# Substitutions in a minibinder against a SURP domain

The target is a SURP motif domain-containing protein from Bilateria, possibly just one domain of it. The site is a mostly helical face with an adjoining loop, where aromatic and aliphatic side chains lie among charged and polar ones.

Target sequence: MPSIDVIQTPIEDGKLTTEEVPTTKPSIGIIYPPPEVRNIVDKTASFVARNGPEFENRIRQNEVNNPKFNFLQPTDAYHGYYQHKVEEFKQGRGTL

Starting binder, 83 residues: DEEDEEDEEEKEMEKILEAALETLDEEIDELEEEDDDDDDGEDLVEFVQLILRVLQKFARKFPRLQYRVRRLKRRFRRYRARR

The binder presents two helices. The first runs past the target's F47, R50, N51 and F55, while the second reaches from the target's N39 to its E63, K68 and F69. Each step makes substitutions in the parent, the best binder so far, and is compared with it. All structures and effects here come from a prediction model, not measurement, and real binding may differ.

## Step 1: D to S at position 43

The predicted effect is neutral, and the parent stays. Serine still rests against the target's N39 but loses aspartate's hydrogen bond to it, so that bond seems dispensable.

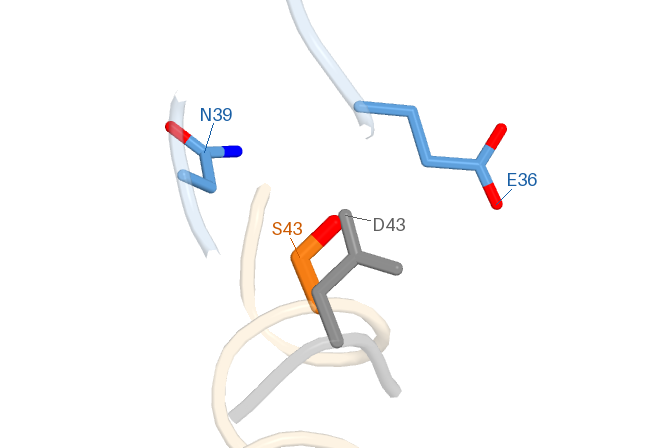
D to S at binder position 43 near target E36 and N39, with the old side chain gray, the new one orange and target residues blue. Dashes in these pictures mark polar contacts in a single prediction; the text goes by what most predictions agree on, which may be fewer bonds.

## Step 2: I to F at position 16, E to L at position 46, I to M at position 51

This combination underperforms in silico and is dropped. The binder's F16 now packs against target E54, and its M51 reaches target F55 as well as F47. Leucine at 46 meets target I40 but gives up the salt bridge to target K68. That loss may outweigh the added packing, though no substitution is isolated.

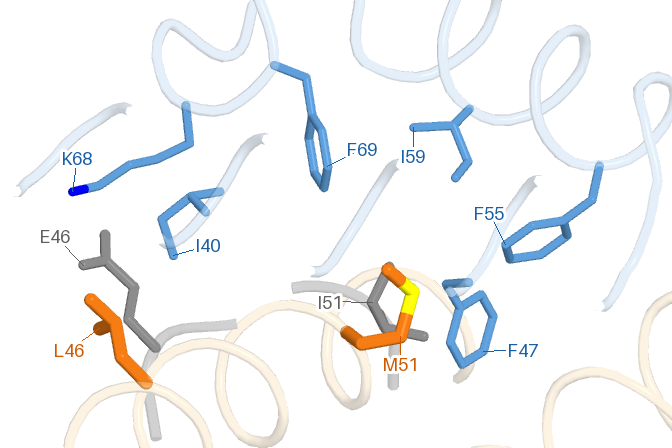
I to M at binder position 51 and E to L at 46, with target I40, F47, F55, I59, K68 and F69.

## Step 3: D to E at position 43

Expected affinity is essentially unchanged, so aspartate remains. Like serine, glutamate touches the target's N39 without hydrogen bonding to it. Keeping the negative charge brings no evident advantage.

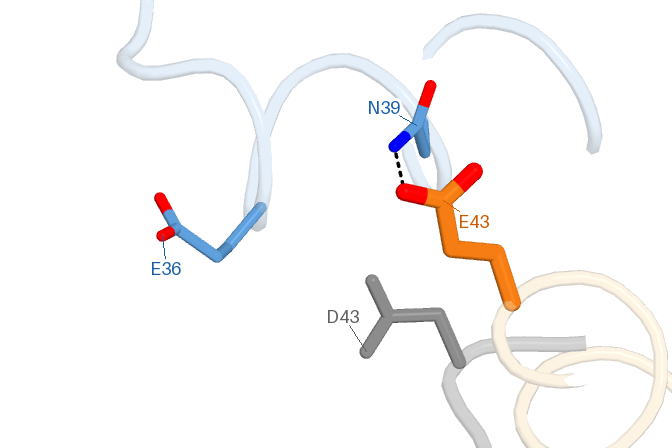
D to E at binder position 43, beside target E36 and N39.

## Step 4: A to K at position 19

The substitution is computed to be favorable and gives a new parent. Alanine only grazes the target's N51, whereas lysine is long enough to donate a hydrogen bond to the backbone of target R50.

The second helix also changes partners. Binder L50 trades target K68 for I59 and E63, and binder I51 gains target F55, while binder D43 loses its bond to target N39 and binder V54 leaves target E63. The benefit may come from both the new bond and this repacking.

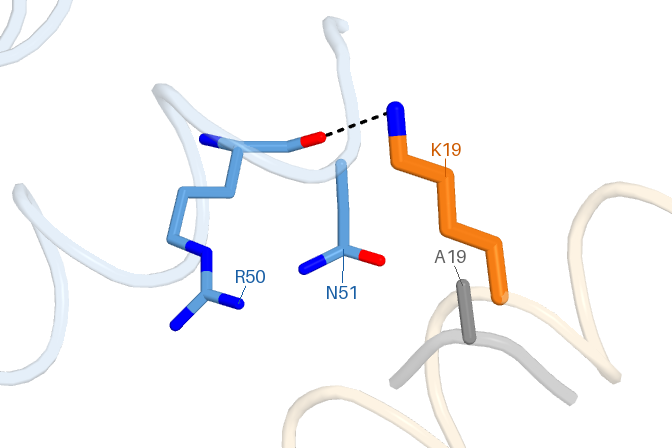
A to K at binder position 19, with target R50 and N51.

## Step 5: E to N at position 27

This variant is expected to be a much weaker binder and is discarded. Glutamate packs against the target's K43 and forms a salt bridge with it; the shorter, neutral asparagine merely brushes target F47. An acid that reaches the basic side chains here appears important.

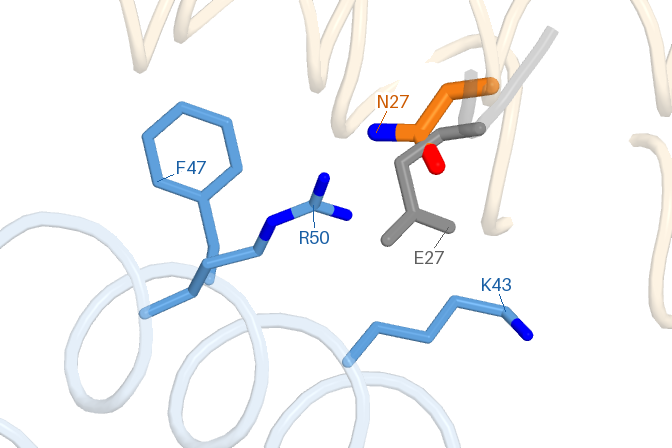
E to N at binder position 27, with target K43, F47 and R50.

## Step 6: D to K at position 40, F to M at position 47, L to F at position 50

Together these perform about like the parent in silico, and are not kept. Lysine loses the binder loop's hydrogen bond to target N39. Methionine preserves the packing on target K43, T44 and F47, and phenylalanine adds target L72 to leucine's partners. Binder E27 switches its salt bridge from target K43 to R50, suggesting that either partner can serve.

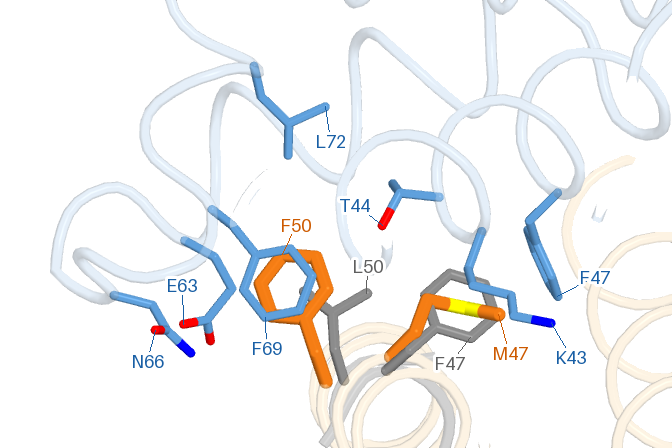
F to M at binder position 47 and L to F at 50, with target K43, T44, F47, E63, N66, F69 and L72.

## Step 7: A to F at position 20, L to F at position 44, F to W at position 47

The predicted effect is negative, and the parent stands. Tryptophan adds packing on target I40 and a hydrogen bond to target T44, while binder F44 stays against target K43. Binder F20 keeps alanine's aromatic partners but loses the backbone hydrogen bond to target N51. Binder T23 and E26 also lose target R50, although binder E27 moves to it from K43. The added bulk may unseat the first helix.

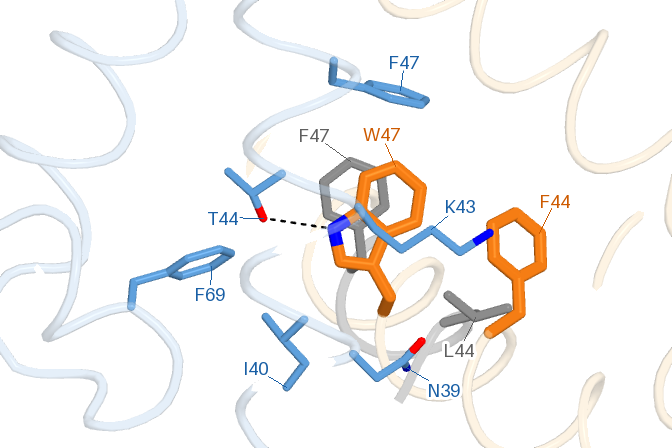
F to W at binder position 47 and L to F at 44, with target N39, I40, K43, T44, F47 and F69.

## Step 8: K to Q at position 19, E to V at position 27, L to R at position 55

The set is computed to be strongly unfavorable and is dropped. No reliable bound arrangement emerges, so only the old contacts can guide us. Valine cannot keep the salt bridge to target K43, glutamine may miss the backbone of target R50, and arginine puts charge where leucine meets target F55. Any of these could contribute.

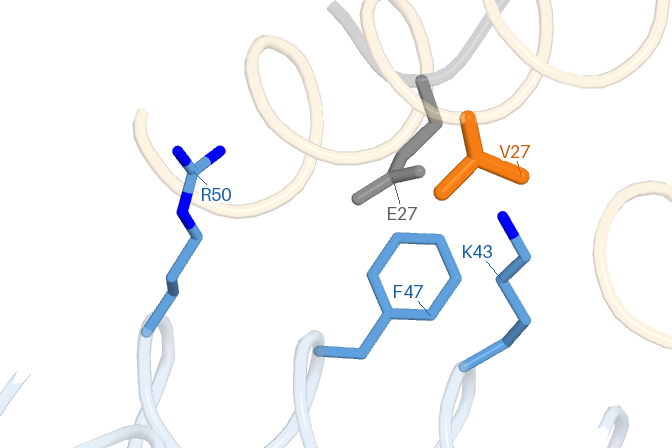
E to V at binder position 27, with target K43, F47 and R50.

## Step 9: A to R at position 20

Arginine is expected to reduce affinity sharply, and alanine stays. The model cannot place this variant with confidence. Alanine lies against the target's F47 and F55, with a backbone hydrogen bond to target N51, so there is probably little room for a long, charged side chain.

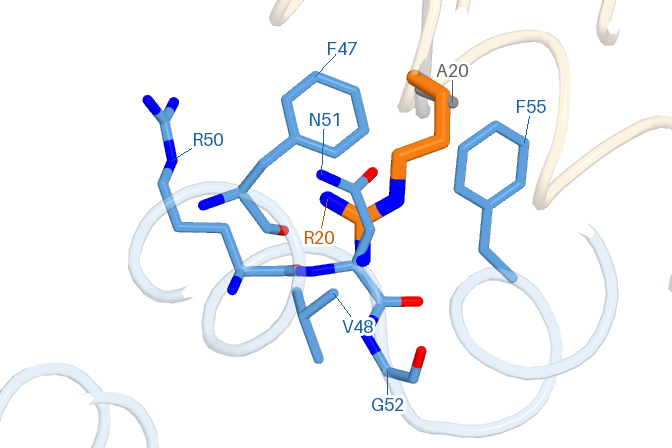
A to R at binder position 20, laid onto the parent's pose, with target F47, V48, R50, N51, G52 and F55.

## Step 10: D to S at position 43

In this background serine outperforms the parent in silico and is carried forward. Aspartate now makes only glancing contacts, whereas serine hydrogen bonds to the backbone of target E36. Binder F58 also picks up target N62. The same substitution is neutral in step 1, perhaps because aspartate there still has a hydrogen bond to lose.

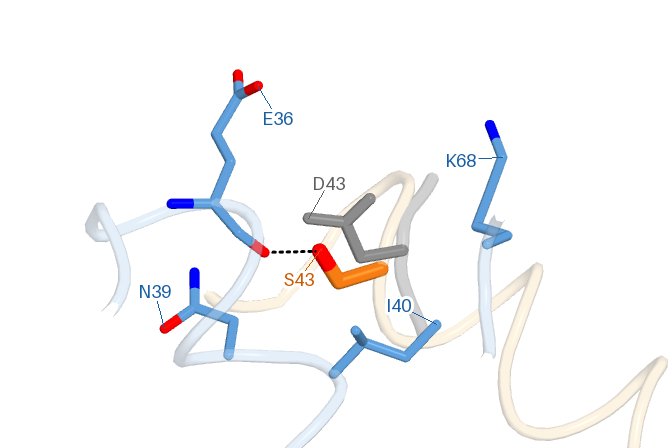
D to S at binder position 43, with target E36, N39, I40 and K68.

## Step 11: A to G at position 20, D to E at position 35, L to M at position 44

These substitutions are expected to enhance affinity, and all enter the parent. Glycine sheds alanine's packing but keeps the backbone hydrogen bond to target N51. Methionine, like leucine, lies against target K43, and loop position 35 has no lasting target contact either way. Binder L24 loses target F47. Glycine might let the helix sit closer, but the contacts do not explain the gain or say which substitution supplies it.

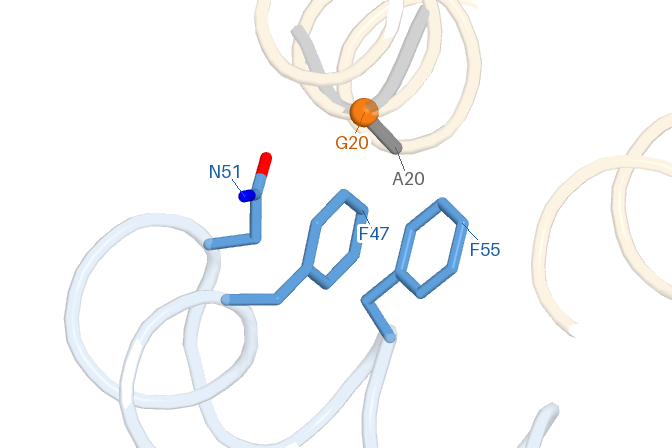
A to G at binder position 20, with target F47, N51 and F55.

## Step 12: K to Q at position 19, E to D at position 46, I to A at position 51

A much weaker binder is expected, and the variant is set aside. Glutamine loses the bond to the backbone of target R50, aspartate fails to hold target K68, and alanine no longer reaches target F47 and F55. Polar and hydrophobic contacts disappear together, so their costs cannot be separated.

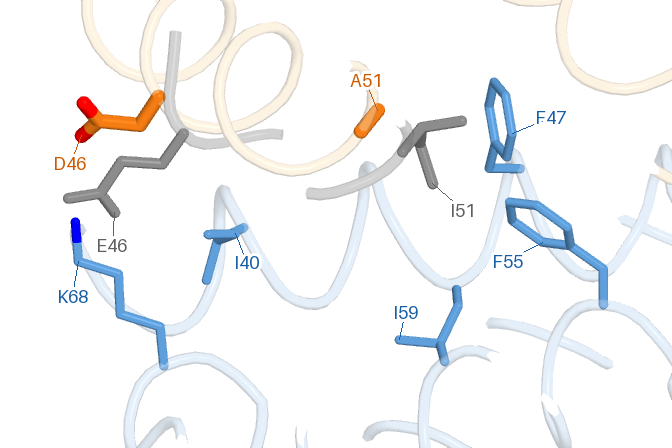
E to D at binder position 46 and I to A at 51, with target I40, F47, F55, I59 and K68.

## Step 13: E to Q at position 42, E to D at position 46, F to Y at position 58

The computed effect is negligible, leaving the parent in place. Binder position 42 stays off the interface. Here aspartate does keep the salt bridge to target K68, so the shorter acid can work. Tyrosine retains target R58 but lets go of Q61 and N62, while binder K57 gains a hydrogen bond to that N62.

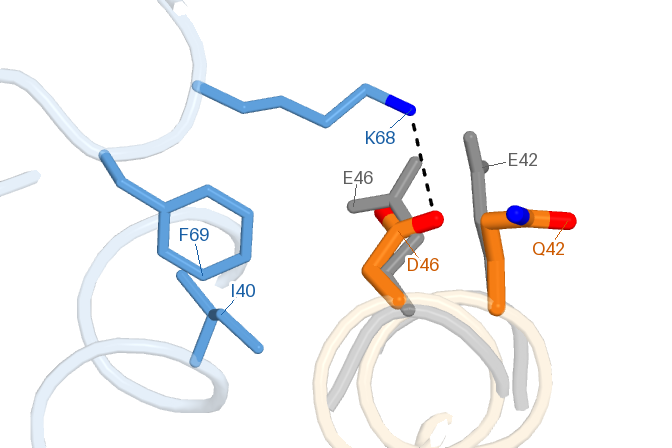
E to D at binder position 46 and E to Q at 42, with target I40, K68 and F69.

## Step 14: E to M at position 27, S to K at position 43, F to Y at position 58

This variant underperforms badly in silico and is not retained. Methionine exchanges salt bridges with target K43 and R50 for packing on target F47. The new lysine still touches target N39, but binder E46 loses target K68. Tyrosine packs on target N62 and hydrogen bonds to target E63. Given step 5, losing the acid at 27 is the likeliest cause, even though binder E30 takes up target R50.

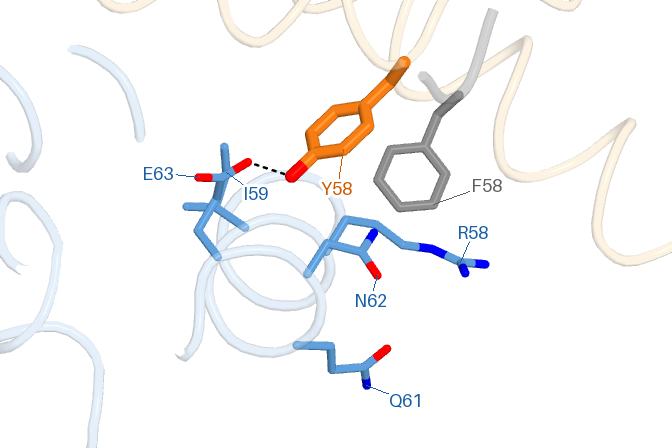
F to Y at binder position 58, with target R58, I59, Q61, N62 and E63.

## Step 15: F to V at position 47, L to A at position 50, K to E at position 57

The combination is computed to be unfavorable and is dropped. Valine gains target I40 but loses T44 and F47, and alanine loses target I59. Glutamate adds a salt bridge to target R58 and a hydrogen bond to target N62. These apparently cannot offset the thinner hydrophobic core and binder E27's lost bridge to target K43.

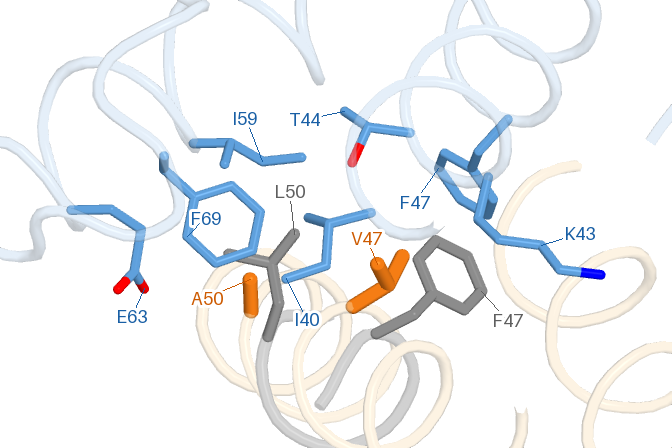
F to V at binder position 47 and L to A at 50, with target I40, K43, T44, F47, I59, E63 and F69.

## Step 16: F to M at position 58

The predicted effect is strongly negative, so phenylalanine stays. Its ring lies against the target's R58, Q61 and N62, whereas methionine leaves them for target F55. Since tyrosine is tolerated in step 13, a flat aromatic face seems to suit these long polar side chains.

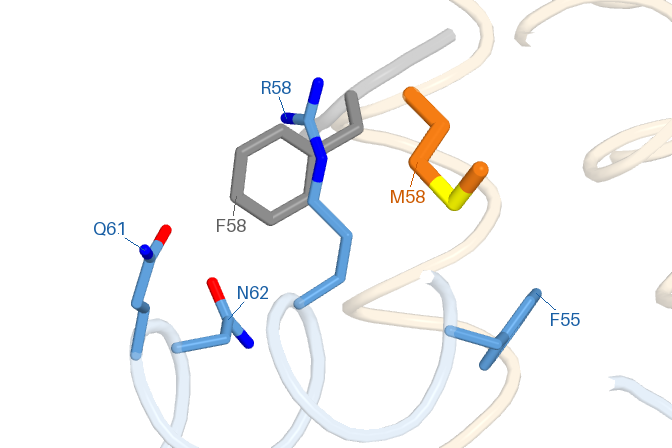
F to M at binder position 58, with target F55, R58, Q61 and N62.

## Step 17: G to F at position 20

Affinity is expected to fall steeply, and glycine is kept. The ring packs on target F47 and F55, but target N51 loses its hydrogen bonds to the binder's backbone at 20 and to binder T23. Binder I16 also leaves target F55. As in steps 7 and 9, bulk probably prevents close approach.

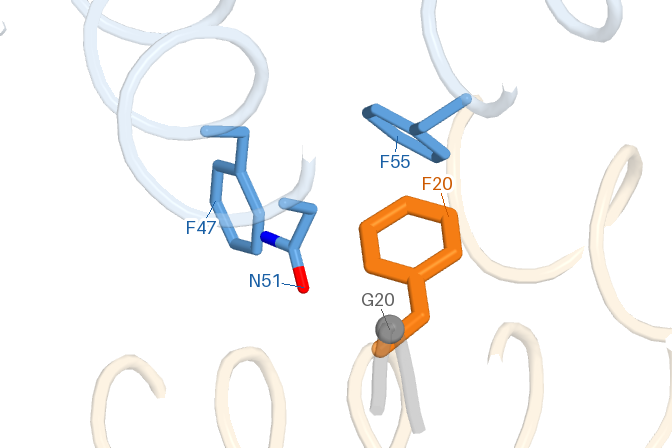
G to F at binder position 20, with target F47, N51 and F55.

## Step 18: I to L at position 16

Leucine matches the parent in silico and is not adopted. Both isomers pack on target E54 and F55, so branching seems to matter little, even though binder I51 slips off target F55.

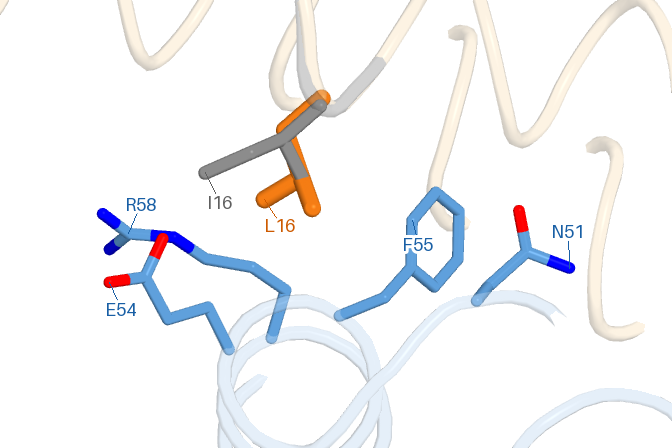
I to L at binder position 16, with target N51, E54, F55 and R58.

## Step 19: K to R at position 57

No real change in affinity is expected, and lysine remains. Arginine turns a marginal contact with target N62 into a hydrogen bond, which may be too exposed to water to add much.

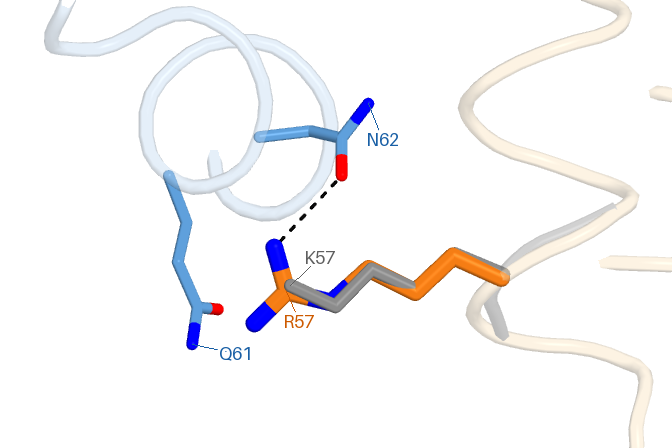
K to R at binder position 57, with target Q61 and N62.

## The resulting design and what the target wants

The best design comes from step 11. It carries A to K at position 19, A to G at 20, D to E at 35, D to S at 43 and L to M at 44. It far outperforms the start in silico, with a confidently predicted interface.

Final sequence: DEEDEEDEEEKEMEKILEKGLETLDEEIDELEEEEDDDDDGESMVEFVQLILRVLQKFARKFPRLQYRVRRLKRRFRRYRARR

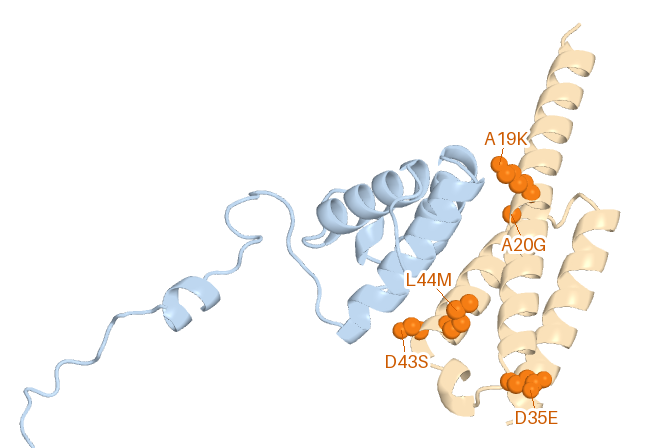
The final complex, with the target pale blue, the binder pale orange and side chains that differ from the start as orange spheres.

On the binder's first helix, the predictions favor glycine or alanine at 20, letting the backbone meet target N51, lysine at 19 for the backbone of target R50, and glutamate at 27 for target K43 or R50.

On the second helix, they favor substantial hydrophobic side chains at 47, 50 and 51, covering the target's F47, F55, I59 and F69, and an aromatic ring at 58 against target R58. Serine at 43 helps in one background. An acid at 46 paired with target K68 looks useful, though it is never varied alone. Binder positions 16 and 57 accept conservative substitutions.

The predictions argue against bulk at 20, removing the acid at 27, methionine at 58, and shrinking the hydrophobic core in exchange for polar contacts at the rim.